Reshaping a nanobody's grip on a bacterial nucleoid-associated protein

The starting design is a 126-residue nanobody, modelled with its CDR3 loop lying across a strand and a neighbouring helix of a nucleoid-associated protein from Hydrogenobacter thermophilus. The structures here are predictions, and every effect described rests on a computed assessment of the interface, with nothing measured in the lab.

Target sequence: MNIAELIKSLKGFEGLLESLKDELRQRREMIQKDDLTIVFNGLGEVLEIKCSQDVKFGDIRNTLMELLNQAQDISRDMMMQAIKKRFGGILGF

Starting nanobody: QVQLVESGGGLVQAGDSLRLSCAASGRTSSINTMAWFRQAPGKEREFVAAIDWKDGSTYYADSVRGRFTISKDNAKNTVNLRMNSLKSEDTAIYYCAALSSGIKYLGSASSAYDYWGQGTQVTVSS

Structure prediction before any mutation:
Amino acid sequence: MNIAELIKSLKGFEGLLESLKDELRQRREMIQKDDLTIVFNGLGEVLEIKCSQDVKFGDIRNTLMELLNQAQDISRDMMMQAIKKRFGGILGF
Amino acid sequence: QVQLVESGGGLVQAGDSLRLSCAASGRTSSINTMAWFRQAPGKEREFVAAIDWKDGSTYYADSVRGRFTISKDNAKNTVNLRMNSLKSEDTAIYYCAALSSGIKYLGSASSAYDYWGQGTQVTVSS
């Protein structure tokens, strides 16, 4: 493979990665427990945290931790599926 | 502990309709969401539809929207999937899944669901 062919292959791969990122960023997922709601995307970015007024942080801290961890698990699942969709043929999946 | 048992699978012709049922037993009072997933030979398990167990809100994969209908019967602890206008690409093992962790989630991520059935085969011939 010559240099020109390598550069073309790398640019194609960059396009797939950008498409992957765009898909994941546009996803919206919402999880809720008690009066606490978290909205996040497939990149794991937390976009919104909602809770009832007049709650103390100490009262919701454990629930918040549980939801943030669940959001990470969901984001990872979405990312893996999007990777397999775009790269599965190339990686032998 | 929640146990899920699917039924209603079978061999049908393209264009036919089929109704799947999933019976939940055990500690069903904590169920927040029920869902259907499917897995075709050689492919990844994919989301089909979900229903909020409390308010009945539904969410569908784009590939089945308008053809499939998810519904629930809380008195019988069942969720159903009515599949209309079946295509050969709908051939798969269909799995029932439940979320009972106290977290409300109406979505397509399989890792969010705590309990899974053994699956029922749906085969659509052309």
């Amino acid at each position: 493979m010559n240099i020109a062919e390598l550069i073309k292959s790398l640019k194609g791969f960059e396009g797939l990665l950008e498409s992957l990122k765009d898909e994941l960023r546009q996803r919206r997922e919402m999880i809720q427990k008690d009066d606490l709601t978290i909205v996040f995307n497939g990149l794991g970015e937390v976009l919104e945290i909602k809770c009832s007024q007049d709650v103390k942080f100490g009262d919701i801290r454990n629930t918040l931790m549980e939801l943030l961890n669940q959001a990470q698990d969901i984001s990872r699942d979405m990312m893996m599926q999007a990777i397999k969709k775009r790269f599965g043929g190339i990686l032998g999946f | 502990q929640v146990q899920l048992v699917e039924s209603g699978g079978g061999l049908v012709q393209a264009g036919d309709s089929l109704r799947l049922s999933c019976a939940a037993s055990g500690r069903t009072s904590s169920i927040n969401t029920m869902a259907w997933f499917r897995q075709a030979p050689g492919k990844e398990r994919e989301f089909v539809a979900a229903i909020d167990w409390k308010d009945g809100s539904t969410y569908y994969a784009d590939s089945v929207r308008g053809r499939f209908t998810i519904s629930k019967d809380n008195a019988k602890n069942t969720v159903n999937l009515r599949m209309n206008s079946l295509k050969s690409e709908d051939t798969a093992i269909y799995y029932c899944a439940a979320l009972s962790s106290g977290i409300k989630y109406l979505g397509s991520a399989s890792s969010a669901y705590d309990y899974w059935g053994q699956g029922t085969q749906v085969t659509v011939s052309s």

Residues are numbered sequentially along each chain, without an antibody numbering scheme. The target's strand runs from E29 to K33, just after a loop carrying R27 and R28, and its helical surface includes E66, L67, Q70, I74, D77, M78 and Q81. The nanobody's K104 pairs with the strand backbone at Q32, while I103 and Y105 reach between strand and helix. Further along CDR3, S108 meets the target's R27, and residues 109 to 112 sit against the helix around I74 and D77. The nanobody's framework adds a salt bridge from E44 to the target's K84.

Each step mutates the template, meaning the best design so far, and is compared with it.

The first step is Y105D/S108Y. The nanobody's Y105 hydrogen bonds to the target's E29 and rests against I31 and I74, while S108 hydrogen bonds to R27. The modelled interaction gets far weaker, and the template stays. No reliable binding arrangement emerges, so there are no new contacts to inspect. Aspartate could be a poor match for two isoleucines and an acid, but the bulky tyrosine at 108 may also be responsible.

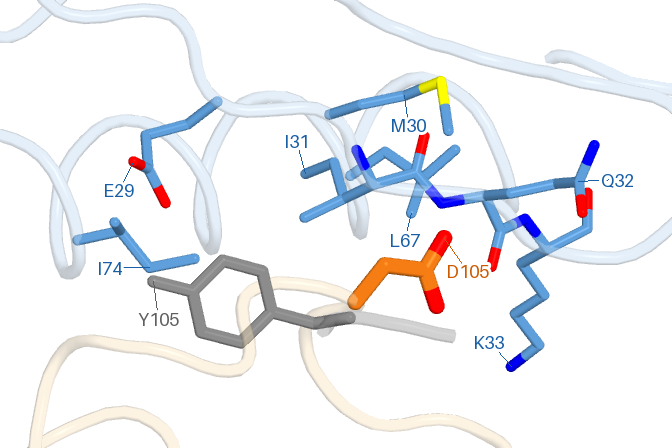
Y105D laid onto the earlier design's pose near the target's E29, I31 and I74, with the old side chain gray, the new one orange and target residues blue. Throughout, dashed lines are the polar contacts of just the one model drawn; a bond that most other predictions lack is treated as absent in the text.

Next comes I103Q, at a CDR3 isoleucine that nestles among the target's I31, K33, E66, L67 and Q70. The mutation is predicted to be tolerated, with no real gain, and is not kept. Glutamine trades that broad packing for a hydrogen bond to Q70. Elsewhere, the nanobody's Y59 and S108 gain hydrogen bonds to E29, while residues 110 to 112 lose some of their hold on the helix. The gains and losses may roughly cancel.

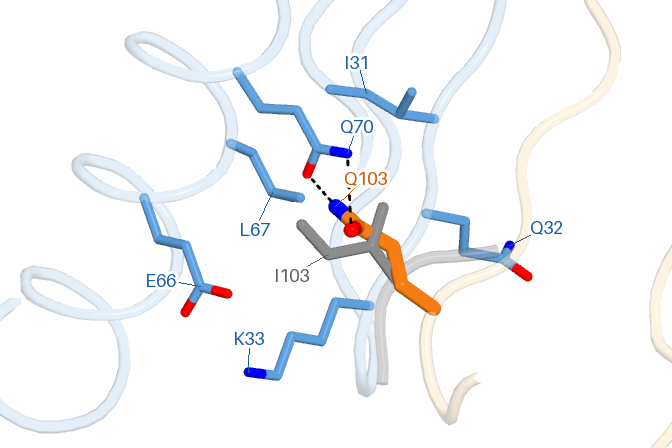
I103Q among the target's I31, K33, E66, L67 and Q70.

Step three, Y105N/S111V, replaces the tyrosine spanning the target's E29, I31 and I74, along with a serine that touches D77 and bonds to it through its backbone. This pair is expected to reduce affinity sharply and is dropped. The model cannot place the nanobody with confidence. Asparagine brings no charge but lacks the ring's broad surface, and branched valine could crowd the loop; their effects cannot be separated here.

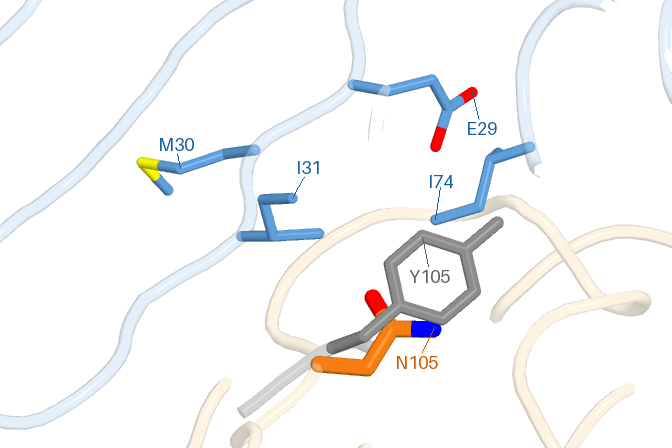
Y105N beside the target's E29, I31 and I74.

Y105Q/S108D changes the same tyrosine and the serine that hydrogen bonds to the target's R27. The combination is predicted to be severely damaging, again leaving no dependable pose, and the starting design remains the template. Glutamine reaches further than asparagine, yet its polar amide is probably a poor substitute for a ring lying against isoleucines. With two mutations, that is only a suspicion.

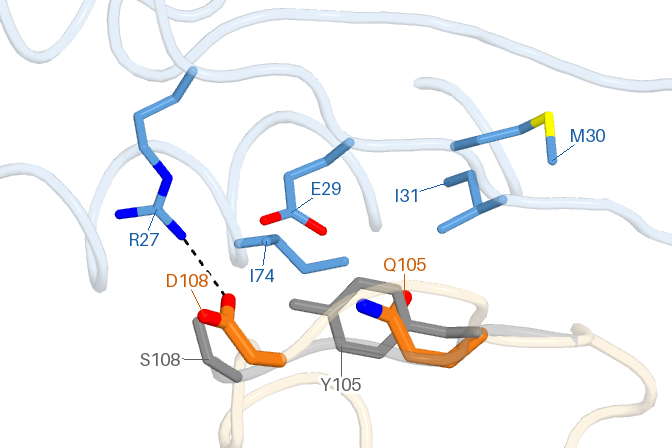
Y105Q/S108D with the target's R27, E29, I31 and I74.

Y105V, on its own, puts a small hydrophobic residue in place of the ring that contacts the target's E29, I31 and I74. The modelled interaction becomes much weaker, and valine is discarded. Without any companion mutation, losing this tyrosine is enough to leave the complex uncertain. Hydrophobicity alone apparently does not suffice: valine has neither the reach to span strand and helix nor a hydroxyl for E29.

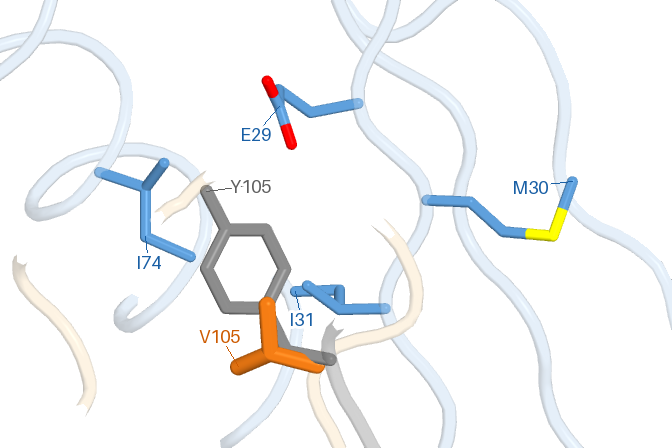
Y105V next to the target's E29, I31 and I74.

Step six makes S108D alone, at the serine bonded to the target's R27. It is expected to enhance affinity, and this design becomes the template. The hydrogen bond turns into a salt bridge, while the nanobody's S111 loses its packing against D77. Pairing a carboxylate with the arginine is the likely benefit. The result also points to Y105Q as the trouble in step four.

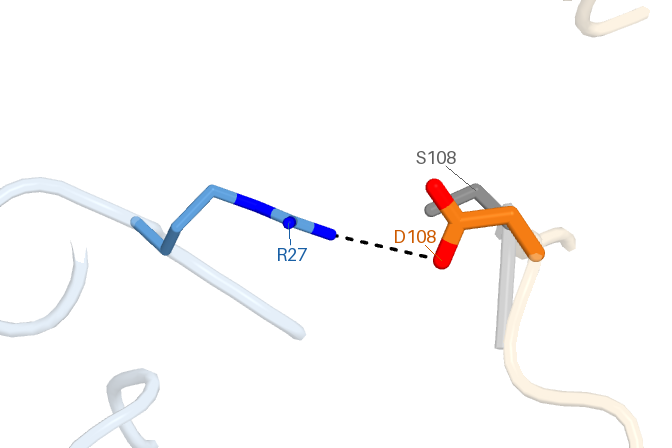
S108D and the target's R27.

Y59D/D108S puts an acid at a CDR2 tyrosine with no consistent target contact and reverses the mutation that made the salt bridge. The modelled interaction gets weaker, so the template keeps Y59 and D108. The restored serine hydrogen bonds to the target's R27, and D59 finds no steady partner. Giving up the charge pair could explain the decline, though a contribution from Y59D cannot be excluded.

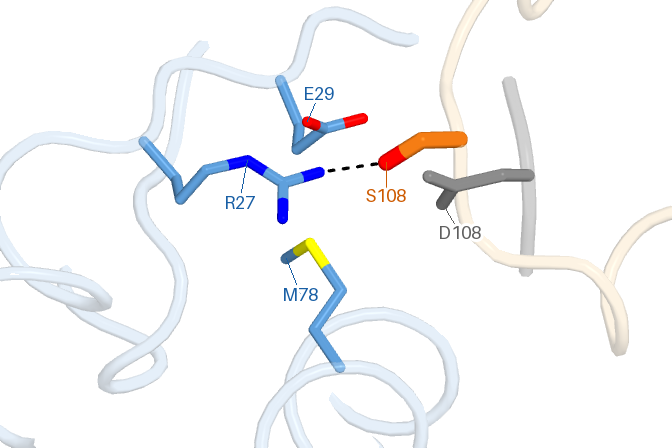
D108S with the target's R27, E29 and M78.

In step eight, Y59D/G102D combines that CDR2 mutation with one at a CDR3 glycine that only grazes the target's Q32 and K33. Predicted affinity falls steeply, and neither mutation is kept. There is no trustworthy pose to explain why. Glycine allows backbone shapes that other residues find difficult, so aspartate might distort the loop despite the nearby lysine, but G102D is not tested alone.

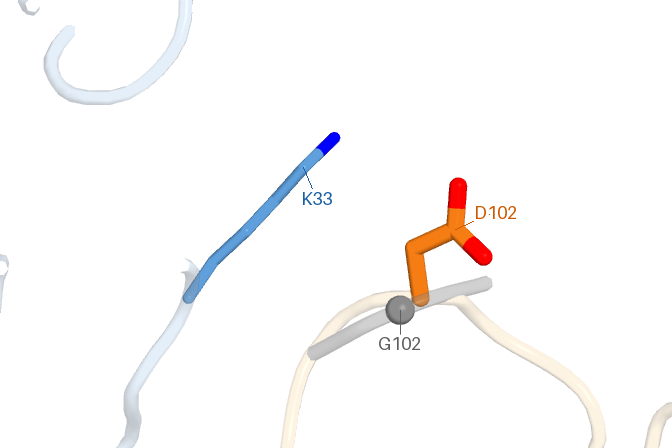
G102D near the target's K33.

A109L enlarges a CDR3 alanine that sits against the target's I74 and D77. The mutation is predicted to be damaging, and the template is unchanged. Leucine contacts I74 but no longer D77. The nanobody also loses the packing of K104 against Q32 and A112 against I74, as well as the S111 backbone bond to D77. In this setting, the larger side chain seems to push its neighbours out of place.

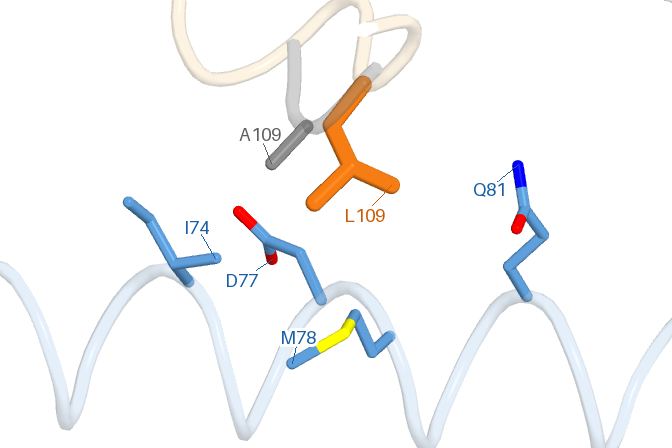
A109L facing the target's I74, D77, M78 and Q81.

Step ten is D108S/A109L, exchanging both the aspartate paired with the target's R27 and the alanine against I74 and D77. The modelled interaction gets stronger, making this the new template. L109 now lies against I74, D77 and M78, and S108 bonds to R27 and E29, engaging the latter through its backbone too. The nanobody's Y59 joins in, leaning on R28 and hydrogen bonding to its backbone and to E29. In exchange, S111 loses its bonds to D77 and A112 its contact with I74.

Only position 108 distinguishes this design from the previous variant, so the two positions appear to be coupled. Leucine may need the loop to settle close to the acidic E29, which serine can bond to and aspartate would repel.

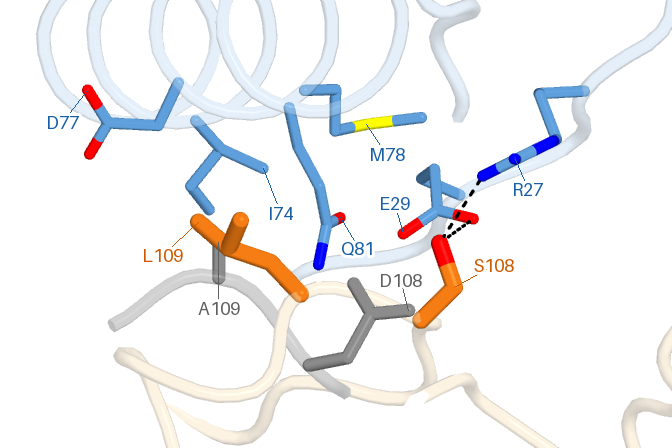
D108S/A109L with the target's R27, E29, I74, D77 and M78.

L99Q/A112L alters two CDR3 residues that have no steady target contact in the current template. The pair is predicted to be advantageous, and both mutations carry forward. L112 reaches the target's I74, while Q99 makes no lasting contact. The nanobody's K104 gains packing against M30, and Y59 loses its packing against E29. Extra hydrophobic cover for I74 is a plausible explanation, although Q99 could be helping through the loop's shape.

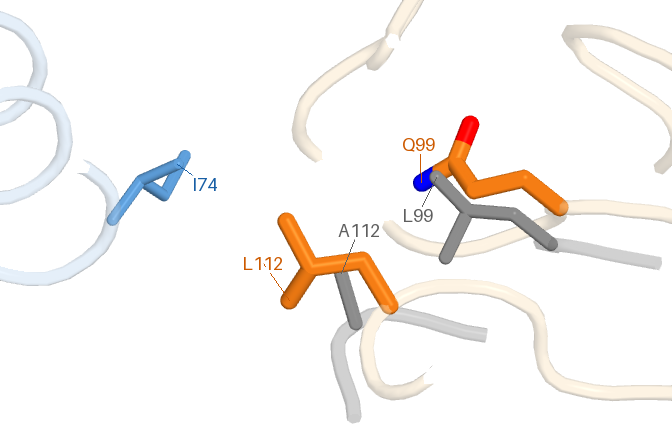
L99Q/A112L, with the target's I74.

Y59W enlarges the CDR2 ring that now rests on the target's R28 and hydrogen bonds to both the R28 backbone and E29. This is expected to reduce affinity, so tyrosine stays. Tryptophan preserves the R28 contacts but loses the bond to E29. The tyrosine hydroxyl probably supplies something that additional aromatic surface cannot replace.

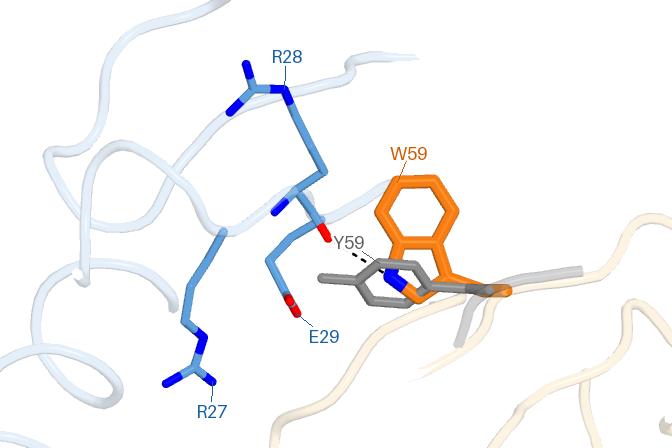
Y59W beside the target's R27, R28 and E29.

L109I moves the branch point of the side chain lying against the target's I74, D77 and M78. The modelled interaction is essentially unchanged, and the template retains leucine. Isoleucine keeps D77 and M78 but lets go of I74, while the nanobody's Y59 regains packing against E29. With Y105 and L112 also placed to cover I74, the exact shape at 109 may matter little.

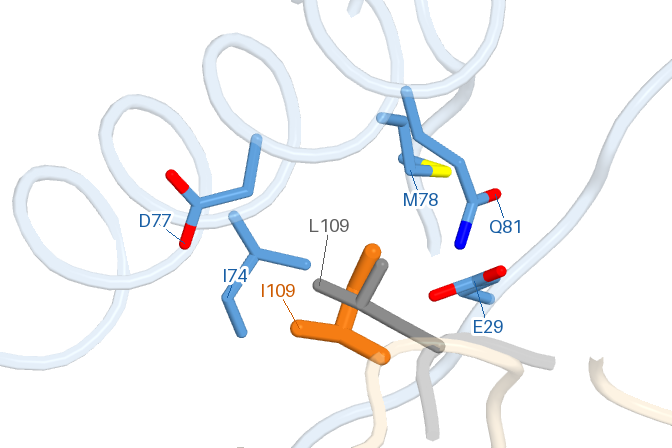
L109I against the target's I74, D77, M78 and Q81.

Step fourteen, D52R/I103T, reverses the charge of a CDR2 residue that just brushes the target's M30 and shrinks the isoleucine among I31, K33, E66, L67 and Q70. The modelled interaction weakens, and the pair is set aside. R52 hydrogen bonds to Q32, but T103 retains only I31. The nanobody's K104 loses its M30 packing and a hydrogen bond to Q32, and Y105 its packing against E29, although E44 gains contact with the target's K84. Threonine may be too short for a site that tolerated glutamine, or arginine may compete with K104 for Q32.

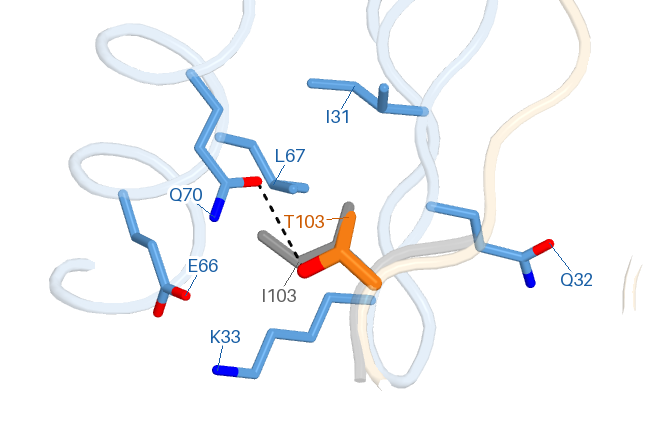
I103T among the target's I31, K33, E66, L67 and Q70.

K104N/L106F changes two CDR3 residues paired with the target's strand. K104 lies along M30 and Q32, bonding to Q32 both backbone to backbone and through a side chain, while L106 touches M30 and pairs with its backbone. A large loss of affinity is predicted, and the template stands. Both backbone pairings survive, and F106 still touches M30. However, N104 loses M30 and the additional Q32 bond, and the nanobody's Y59 loses its bond to E29. Backbone pairing alone seems insufficient, though either the shorter asparagine or the bulkier phenylalanine could be at fault.

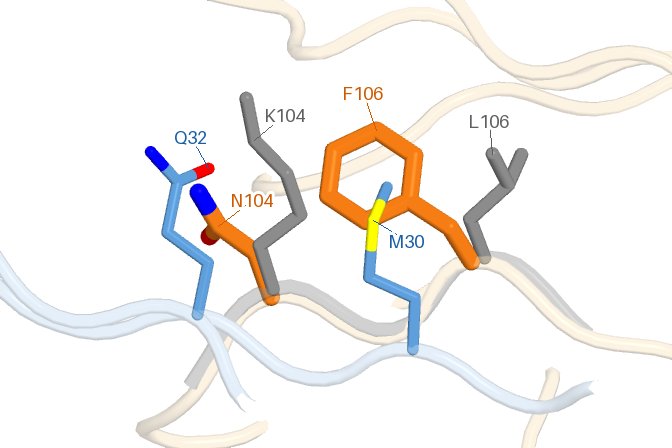
K104N/L106F along the target's M30 and Q32.

Y105P replaces the tyrosine that bonds to the target's E29 and lies against E29, I31 and I74. It is predicted to be highly damaging and is not adopted. As with the other replacements here, no confident complex results. The missing aromatic ring and hydroxyl are the likely common cause, and proline may additionally disturb the strand pairing on either side.

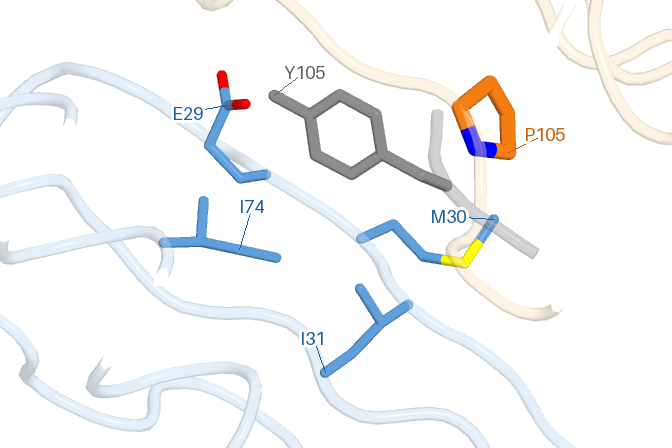
Y105P laid onto the earlier design's pose near the target's E29, M30, I31 and I74.

The best design overall is the one from step eleven, carrying L99Q/A109L/A112L, with position 108 back at its original serine. Its modelled interface is confident, and its predicted interaction is far stronger than that of the starting design.

Final nanobody: QVQLVESGGGLVQAGDSLRLSCAASGRTSSINTMAWFRQAPGKEREFVAAIDWKDGSTYYADSVRGRFTISKDNAKNTVNLRMNSLKSEDTAIYYCAAQSSGIKYLGSLSSLYDYWGQGTQVTVSS

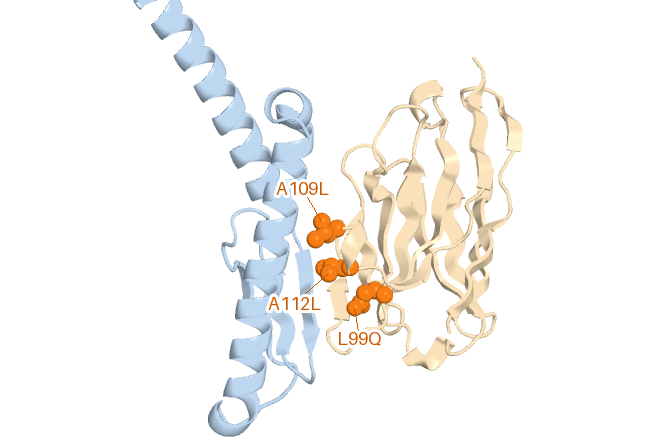
The whole final complex, with the target pale blue, the nanobody pale orange and the side chains that differ from the start as orange spheres.

For this target, the predictions favor a CDR3 that pairs with the strand backbone at M30 and Q32 while covering the hydrophobic surface from I31 across to I74 and M78. The nanobody's Y105 is central, with a ring for the isoleucines and a hydroxyl for E29. K104 and L106 are best kept on either side of it, and position 103 suits isoleucine or glutamine. Leucine or isoleucine fits at 109, and leucine at 112, introduced together with Q99, adds cover for I74.

At the polar edge, the predictions favor tyrosine at 59 and serine at 108, both bonding to the target's E29. An aspartate at 108 aimed at R27 is favored with alanine at 109, but should be avoided with leucine there. Smaller, non-aromatic residues at 105 are the clearest thing to avoid, and the models also argue against tryptophan at 59 and the combinations Y59D/G102D, D52R/I103T and K104N/L106F.